An antibody Fv against the PB1 domain of human Partitioning defective 6 homolog gamma

The starting design pairs a heavy and a light variable domain and sits mainly on the target's strands.

Target sequence: AVEVKSKFGAEFRRFSLDRHKPGKFEDFYKLVVHTHHISNSDVTIGYADVHGDLLPINNDDNFCKAVSSANPLLRVFIQKR

Starting design: VH: QVQLVESGGGVVQPGRSLRLSCAASGFTFSERGMHWVRQAPGKGLEWVAVIYSDGKNKYSVDSVKGRFTISRDNSKNTLFLQMNSLRAEDTAVYYCAKEEPYPDLPQSILVWGQGTTVTVSS VL: QSVLTQPPSVSAAPGQKVTISCSGSSSSIESIIISWYQQLPGTAPKLLIYDNSKRASGIPDRFSGSKSGTSTTLGITGLQTGDEADYYCGTLVLPTAQTVFGGGTKLTVL

Co-folded model of the target and the binder:
């Protein structure tokens, strides 16, 4: 399993994803928005890789790369557009 | 301790090129994102570009896209900025900056060199 | 793209307190995270505050940061003539490490 630690402003949330069946980007996007109680705005999502470099989560491929990079923690960051 | 020493600045005519270098020491260069930030005389700070630790992912401010190229040589602990087609508005002090990593932050927290001056004038 | 707004200048006497604001649009400021930099005359910027309110190593506790609602502030107490500098707020704009700075605030210690 992959543990996700997501940050929106000063707010942190934690949840788990299945490493082998993490789902699609659209479902992850909805989960993040729901989890942080974000309404009436689009968001931009990024993650830190093993070197701390910030990379996008904006489609299925990049979401897959994000999940694959976790060892086992995936740090995710969210901003309103 | 962390040192970032910029070089390669000078006075050039519009349309010419310069290559800036930043020699880095006191940290594992290959594991840190690196930035260029500039400051025109009497003006505020303007972020110019970032290059990630892998040397492949790069981003820059729109006003320099197509003219400036950020690059790095991890074997020599050196950051570069190739500046082509220079314009008067590129006149500034150019700072090399390294990211300071904090695990729970998305934020690019910067540690700065002392800068090198580029003057573009006729 | 976010725009960070700072007052162009502030002033106060030695020993007094000042605050410097850094504002963005109401929809974006809630979710961005601010750093503060000090630039003494003729020198490079130096990190003071990160993560809105945490002091960088070696920064005395008379420098503080806070965030509420639509605004982030840098507070400086016990002002000294050596605090006379330009102060910048900065943040990154996801999803990459692109960075935006405020216009800067000149602090004059009278």
């Amino acid at each position: 399993a992959v543990e996700v630690k997501s940050k929106f402003g000063a707010e942190f949330r934690r949840f788990s994803l299945d490493r082998h069946k993490p789902g699609k980007f659209e479902d992850f996007y909805k989960l993040v928005v729901h989890t942080h109680h974000i309404s009436n705005s689009d968001v931009t999502i990024g993650y830190a890789d093993v070197h701390g470099d910030l990379l996008p989560i904006n489609n299925d491929d990049n979401f897959c790369k994000a999940v694959s990079s976790a060892n086992p923690l995936l740090r995710v960051f969210i901003q309103k557009r | 301790q962390v040192q970032l020493v910029e070089s390669g600045g000078g006075v050039v005519q519009p349309g010419r090129s310069l290559r800036l270098s930043c020699a880095a020491s006191g940290f594992t260069f290959s594991e840190r994102g690196m930035h260029w930030v500039r400051q025109a005389p009497g003006k505020g700070l303007e972020w110019v570009a970032v290059i990630y630790s892998d040397g492949k992912n790069k981003y820059s401010v729109d006003s320099v896209k197509g003219r400036f190229t950020i690059s790095r040589d991890n074997s020599k602990n050196t950051l570069f900025l190739q500046m082509n087609s220079l314009r008067a508005e590129d006149t500034a002090v150019y700072y090399c900056a390294k990211e300071e990593p904090y695990p729970d932050l998305p934020q690019s927290i910067l540690v700065w060199g002392q800068g090198t001056t580029v003057t573009v004038s006729s | 793209q976010s725009v960070l707004t700072q007052p162009p200048s502030v002033s106060a006497a030695p020993g007094q307190k000042v605050t410097i604001s850094c504002s963005g649009s109401s929809s974006s400021i809630e979710s961005i995270i601010i750093s503060w930099y000090q630039q003494l005359p003729g020198t490079a910027p130096k990190l003071l505050i990160y993560d809105n309110s945490k002091r960088a190593s070696g920064i005395p506790d008379r420098f503080s940061g806070s965030k509420s609602g639509t605004s982030t502030t840098l507070g400086i107490t016990g002002l000294q003539t050596g605090d006379e500098a330009d102060y910048y707020c900065g943040t990154l704009v996801l999803p990459t490490a692109q960075t935006v700075f405020g216009g800067g605030t000149k602090l004059t210690v009278l």

Binder residues are marked heavy or light, and unmarked residues are the target's. Numbering is sequential along each chain. Heavy Y52 lies over D53, L54 and L55, while light L94 rests against T44, L54 and F77 to Q79. Salt bridges join heavy D104 to K5 and R75, light E30 to K80, and light D51 to K7.

All structures and binding effects here are computed predictions, not laboratory measurements.

1. Problem: Are heavy N57→Q and heavy L105→G together harmful or helpful to the complex? Solution: Neither; they are predicted to be roughly neutral. Either amide at heavy 57 only grazes L55. Glycine gives up the leucine's packing on K7, and two salt bridges elsewhere drop out, yet the leucine appears dispensable. The start remains the running best.

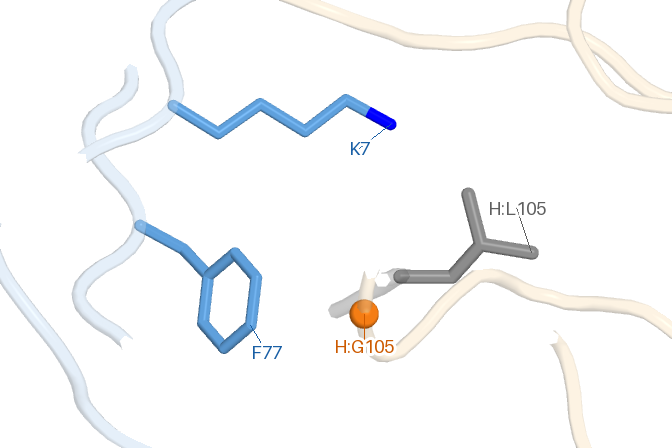
Heavy L105→G near K7 and F77, with the old side chain gray, the new orange and target residues blue. Here and below, any dashes link polar atoms that lie close in one sampled model; the text counts only contacts that most of the models share.

2. Problem: Does the heavy Y52→I, heavy D54→Y mutant bind less well than the running best? Solution: No, just as well in the model. Isoleucine keeps the packing on D53 but loses L54 and L55, including a hydrogen bond to the L54 backbone. The new tyrosine meets H51, and heavy K56 pairs with D49 and D53, which may compensate.

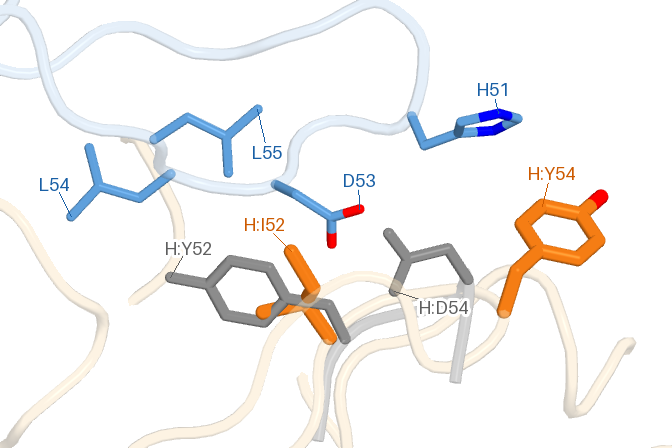
Heavy Y52→I and D54→Y beside H51, D53, L54 and L55.

3. Problem: Is the light P95→D mutant worse at binding than the running best? Solution: No, it's predicted to be far better. Proline rested on T44 and P56; aspartate hydrogen-bonds to T44 and lies against R81. A small acid plausibly suits this spot between a hydroxyl and a positive charge, at least in this design. The change is carried forward.

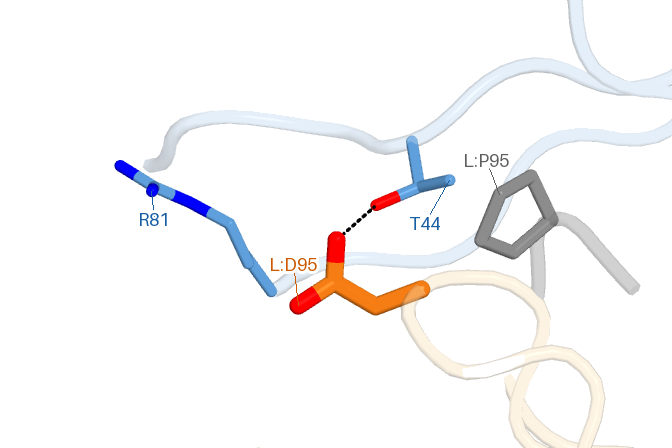
Light P95→D near T44 and R81, with the old binder overlaid on the new pose.

4. Problem: The claim is that heavy E99→Q with light I33→E makes a better binder than the running best. Agree or disagree? Solution: Disagree; predicted binding is about equal. Glutamine removes a negative charge beside D53. Light E33 trades packing on K7 and G9 for a salt bridge to K7, but light D51 loses its own, so the lysine may simply switch partners.

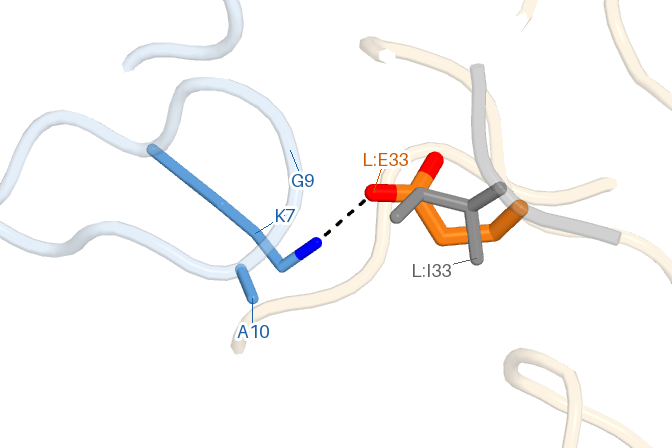
Light I33→E beside K7, G9 and A10.

5. Problem: Do heavy E99→Q and heavy P101→R harm or help the complex? Solution: Neither; the computed effect is roughly neutral. Glutamine replaces the like-charge pairing with hydrogen bonds to D53 and the G52 backbone. Arginine reaches the V50 backbone, where proline had no lasting contact. These added bonds leave the flat result unexplained.

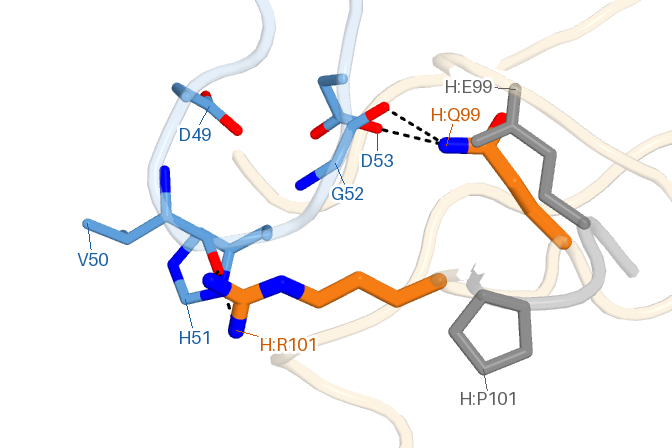
Heavy P101→R and E99→Q along target residues D49 to D53.

6. Problem: Does the mutant with heavy Y52→N, heavy P103→D and light D95→Y bind less well than the running best? Solution: Yes, far less well by prediction. Asparagine bonds to D53 but lacks the tyrosine's hold on L54 and L55. Heavy D103 keeps the backbone bond to R75 without proline's packing. Light Y95 hydrogen-bonds to R81 instead of T44. The blame cannot be divided among the three.

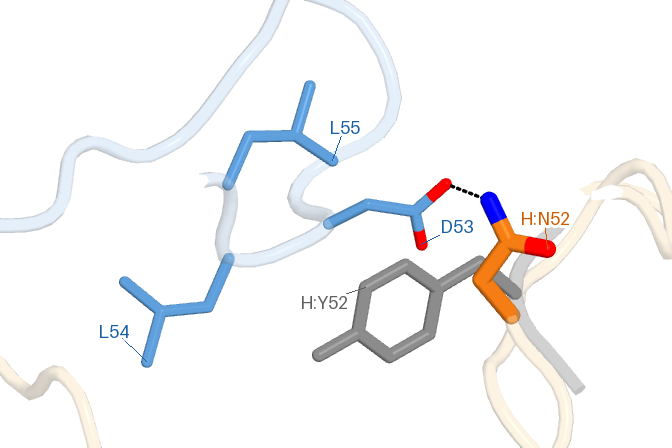
Heavy Y52→N beside D53, L54 and L55.

7. Problem: Is the heavy P106→Y, light S28→M mutant worse at binding than the running best? Solution: No, they're modelled as comparable. Tyrosine loses proline's packing on K7 and F77, while methionine reaches R81 where serine only brushed K80. The pose shifts, and new contacts with G52, L55 and P56 may offset losses such as heavy D104's bridge to K5.

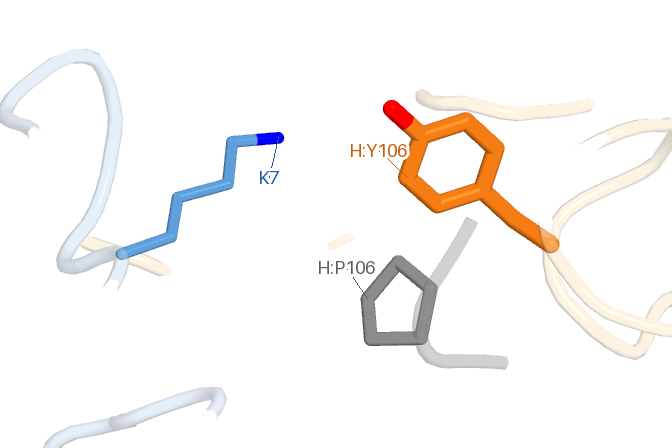
Heavy P106→Y near K7, with the old binder overlaid on the new pose.

8. Problem: The claim is that heavy E99→Q with light S28→K improves on the running best. Agree or disagree? Solution: Agree, it is predicted to bind better. Glutamine turns a likely repulsion from D53 into a hydrogen bond, and lysine settles against R81, which serine did not. The same glutamine brought no net gain in mutants 4 and 5, so credit belongs to the pair. Both are carried forward.

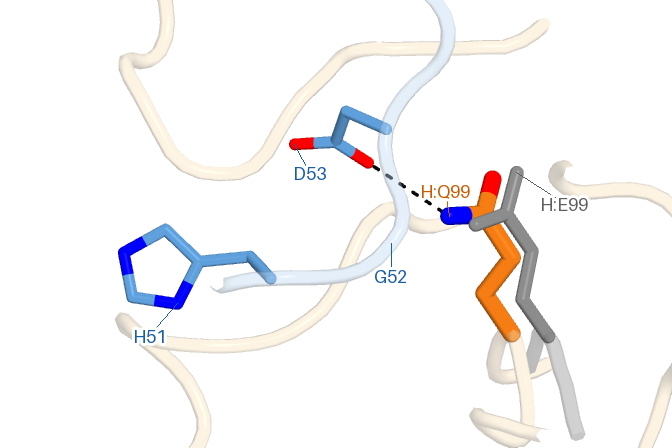
Heavy E99→Q beside H51, G52 and D53.

9. Problem: Are heavy L105→S, light V93→I and light A97→M harmful or helpful together? Solution: Neither; the prediction is roughly neutral. Serine drops a faint touch on F77, and isoleucine skims Q79 as valine did. Methionine adds packing on L54, L55 and P56, but heavy Y52 loses part of its hold there, suggesting an even exchange.

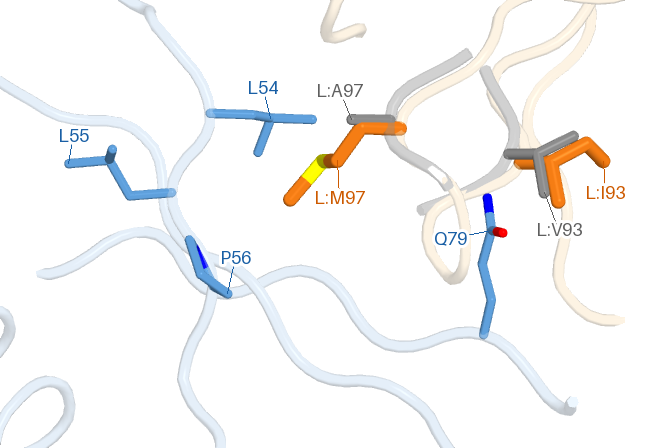
Light A97→M and V93→I with L54, L55, P56 and Q79.

10. Problem: Does the heavy P101→R, light A97→M mutant bind less well than the running best? Solution: No, it is expected to bind just as well. Two previously idle positions engage, arginine with H51 and methionine with L54 to P56. Heavy Y52 again loses its bond to the L54 backbone, so it and the methionine may compete for one patch.

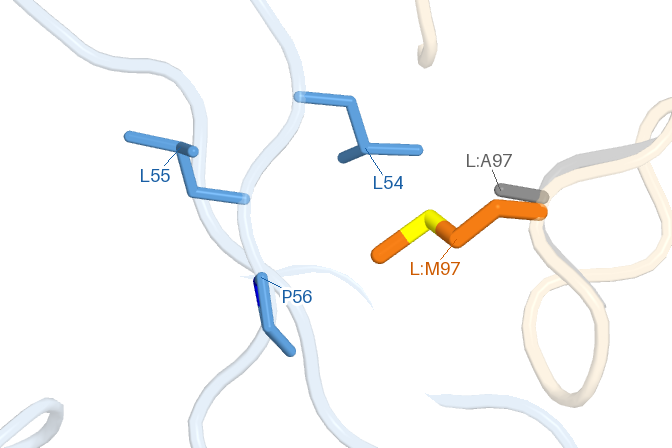
Light A97→M beside L54, L55 and P56.

11. Problem: Is the mutant with heavy Q99→R, light I33→E and light D95→A worse at binding than the running best? Solution: No, they're comparable in the model. Arginine bonds to the G52 backbone instead of D53, and glutamate swaps packing for a salt bridge to K7. Alanine forfeits the aspartate's T44 bond and the salt bridge it now makes with R81. Either the other changes compensate or that aspartate matters less here.

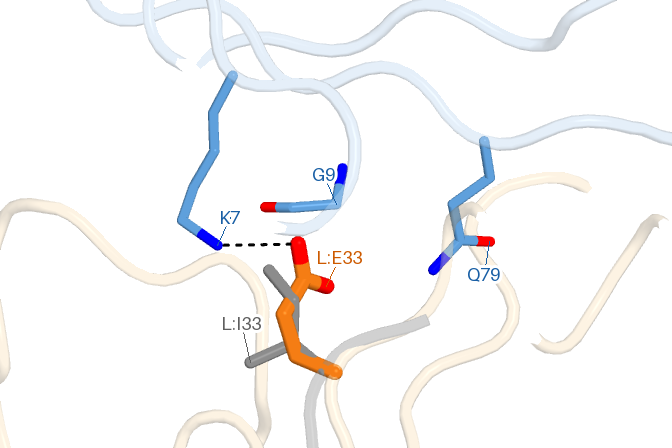
Light I33→E with K7, G9 and Q79.

12. Problem: The claim is that the light S31→W mutant is a better binder than the running best. Agree or disagree? Solution: Disagree; predicted binding is far worse. Serine fits against F8 and Q79 and hydrogen-bonds to the K80 backbone. Tryptophan touches F8 and K80 but loses that bond, and several heavy-chain contacts rearrange. This lone change suggests a tight site suited to a small polar side chain.

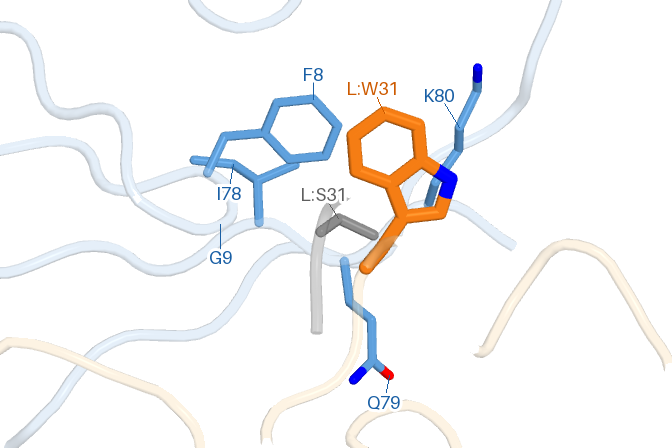
Light S31→W among F8, G9, I78, Q79 and K80.

13. Problem: Do heavy P106→E, heavy Q107→P and light I32→Y harm or help the complex? Solution: They are predicted to harm it. Glutamate abandons proline's packing on L54 and F77 and finds no stable partner. Heavy P107 stays on L54 but loses glutamine's bonds to the G52 and L54 backbones. Tyrosine sits closer on Q79 than isoleucine. The lost contacts may be responsible, though no change is isolated.

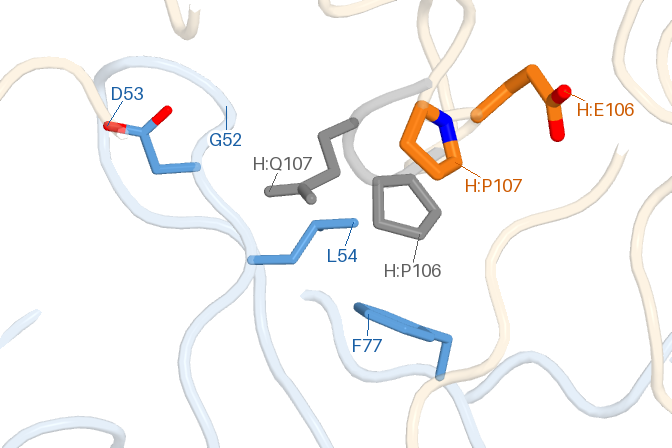
Heavy Q107→P and P106→E near G52, D53, L54 and F77.

14. Problem: Does the mutant with light I32→Y alone bind less well than the running best? Solution: No, just as well by prediction. A glancing contact with Q79 becomes full packing, while light I33 leaves G9. The damage in mutant 13 therefore probably involves its heavy-chain changes.

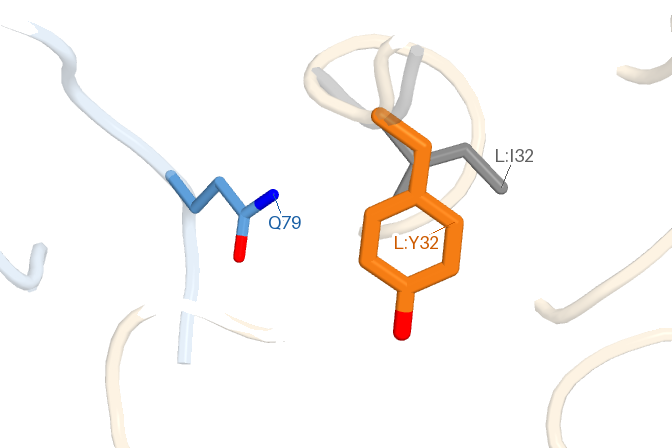
Light I32→Y beside Q79.

15. Problem: Is the mutant with heavy L105→S, heavy Q107→P and light A56→P worse at binding than the running best? Solution: No, it's predicted to be better. The contacts do not show why. Serine grazes F77 as leucine did, heavy P107 keeps L54 while shedding two hydrogen bonds, and light 56 stays off the target. Proline may steady a loop by restricting its backbone. All three changes are carried forward.

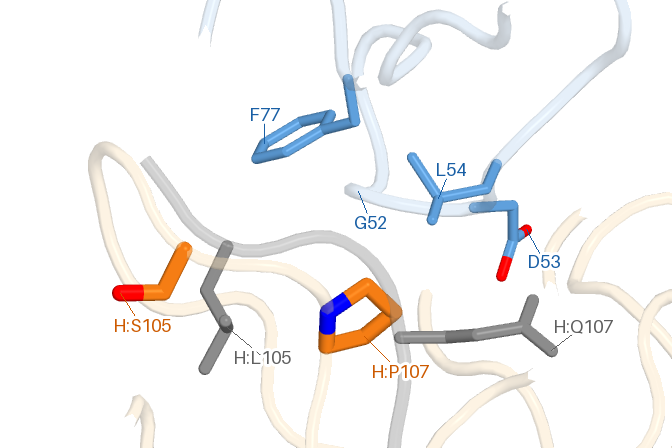
Heavy Q107→P and L105→S near G52, D53, L54 and F77.

16. Problem: The claim is that light L94→N improves on the running best. Agree or disagree? Solution: Disagree; computed binding is about equal. Asparagine gives up leucine's packing on F77 and I78 but hydrogen-bonds to T44 and the F77 backbone, keeping the main-chain bond to Q79. Polar bonds apparently can replace some nonpolar contact here.

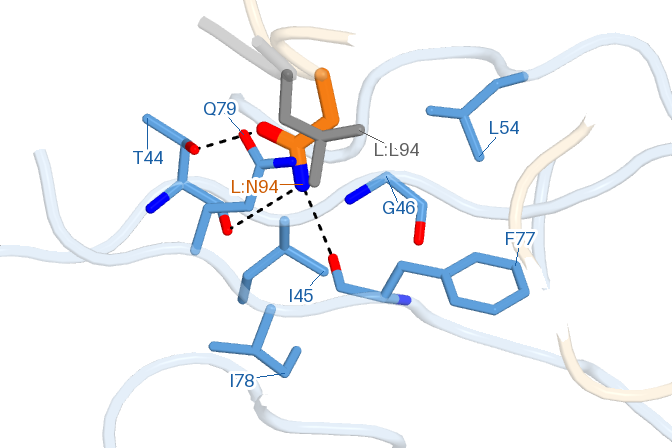
Light L94→N among T44, L54, F77, I78 and Q79.

17. Problem: Are heavy N57→E, heavy S105→A and heavy P106→E harmful or helpful together? Solution: Neither; they are modelled as roughly neutral. Heavy E57 closes on L55, and alanine remains peripheral. Unlike in mutant 13, heavy E106 retains F77, adds L54 and forms a salt bridge with K7, which may be why it is tolerated.

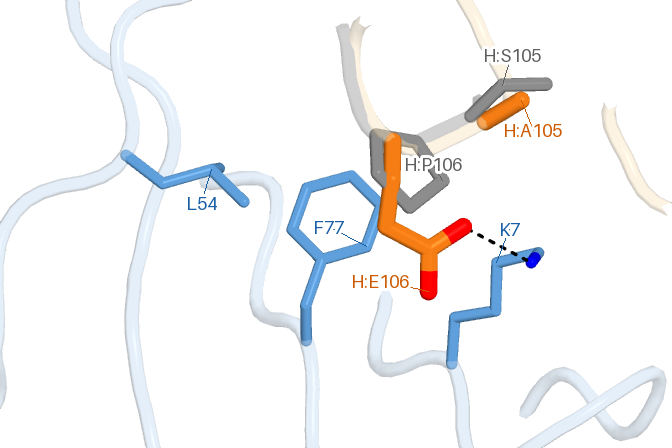
Heavy P106→E and S105→A near K7, L54 and F77.

18. Problem: Does the heavy S105→A, light D95→P mutant bind less well than the running best? Solution: No, it is predicted to bind just as well. Alanine only skims K7 and F77. Proline returns to T44 and P56, giving up the hydrogen bond to T44 and the bridge to R81. The contacts do not explain the contrast with mutant 3; aspartate's advantage seems to depend on the surrounding sequence.

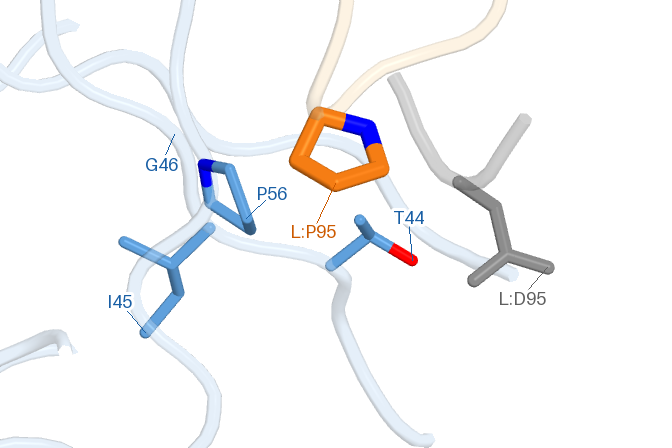
Light D95→P near T44, I45, G46 and P56, with the old binder overlaid on the new pose.

19. Problem: Is the mutant with heavy D104→L, heavy P106→E and light E30→I worse at binding than the running best? Solution: Yes, far worse in the model. Leucine lies against K5, F12 and R75 but cannot make aspartate's salt bridges, and isoleucine loses the bridge to K80. Heavy E106 keeps F77 and bonds to Q79. Removing two acids from basic partners is the likeliest cause, though neither is tested alone.

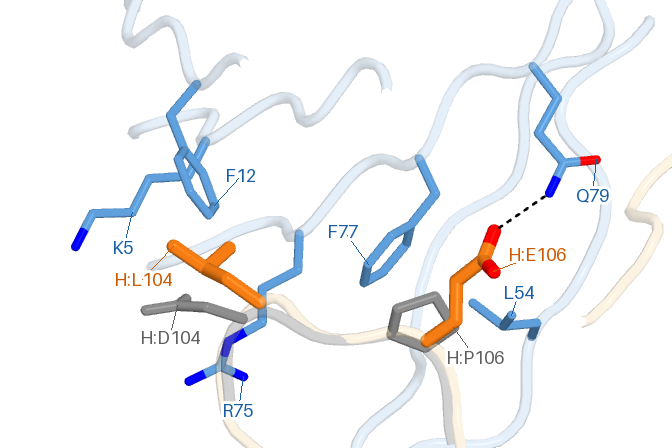
Heavy D104→L and P106→E with K5, F12, L54, R75, F77 and Q79.

The best design overall is mutant 15, predicted to bind far better than the start, with a confidently modelled interface. It carries heavy E99→Q, L105→S and Q107→P, and light S28→K, A56→P and P95→D.

Final design: VH: QVQLVESGGGVVQPGRSLRLSCAASGFTFSERGMHWVRQAPGKGLEWVAVIYSDGKNKYSVDSVKGRFTISRDNSKNTLFLQMNSLRAEDTAVYYCAKQEPYPDSPPSILVWGQGTTVTVSS VL: QSVLTQPPSVSAAPGQKVTISCSGSSSKIESIIISWYQQLPGTAPKLLIYDNSKRPSGIPDRFSGSKSGTSTTLGITGLQTGDEADYYCGTLVLDTAQTVFGGGTKLTVL

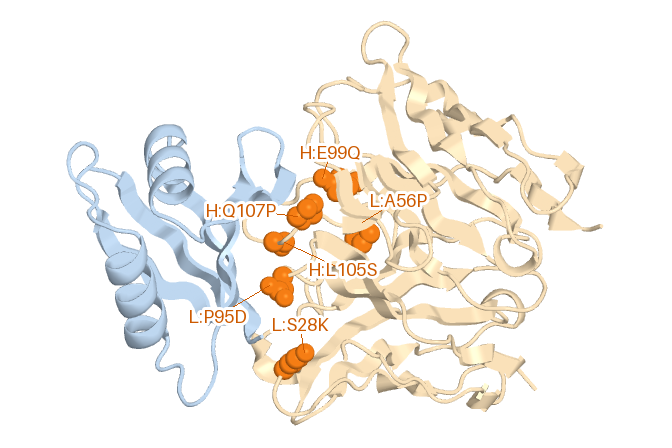
The final complex, with the target pale blue, the binder pale orange and side chains that differ from the start as orange spheres.

The predictions favor acids facing this target's basic residues: heavy D104 at K5 and R75, light E30 at K80, and light D51 at K7. Aspartate at light 95, beside T44 and R81, gives a large predicted gain on its own, although later combinations tolerate its loss. Opposite the acidic D53, neutral heavy Q99 is favored when paired with light K28.

Around L54 and F77, the models favor close packing from heavy Y52, P106 and P107 and light L94, though polar replacements that keep contact can serve at heavy 106 and light 94. Light 31 appears to need a small side chain that bonds to the K80 backbone. The predictions argue against bulk there, against making heavy 104 and light 30 both nonpolar, and against assuming that extra contacts mean tighter binding.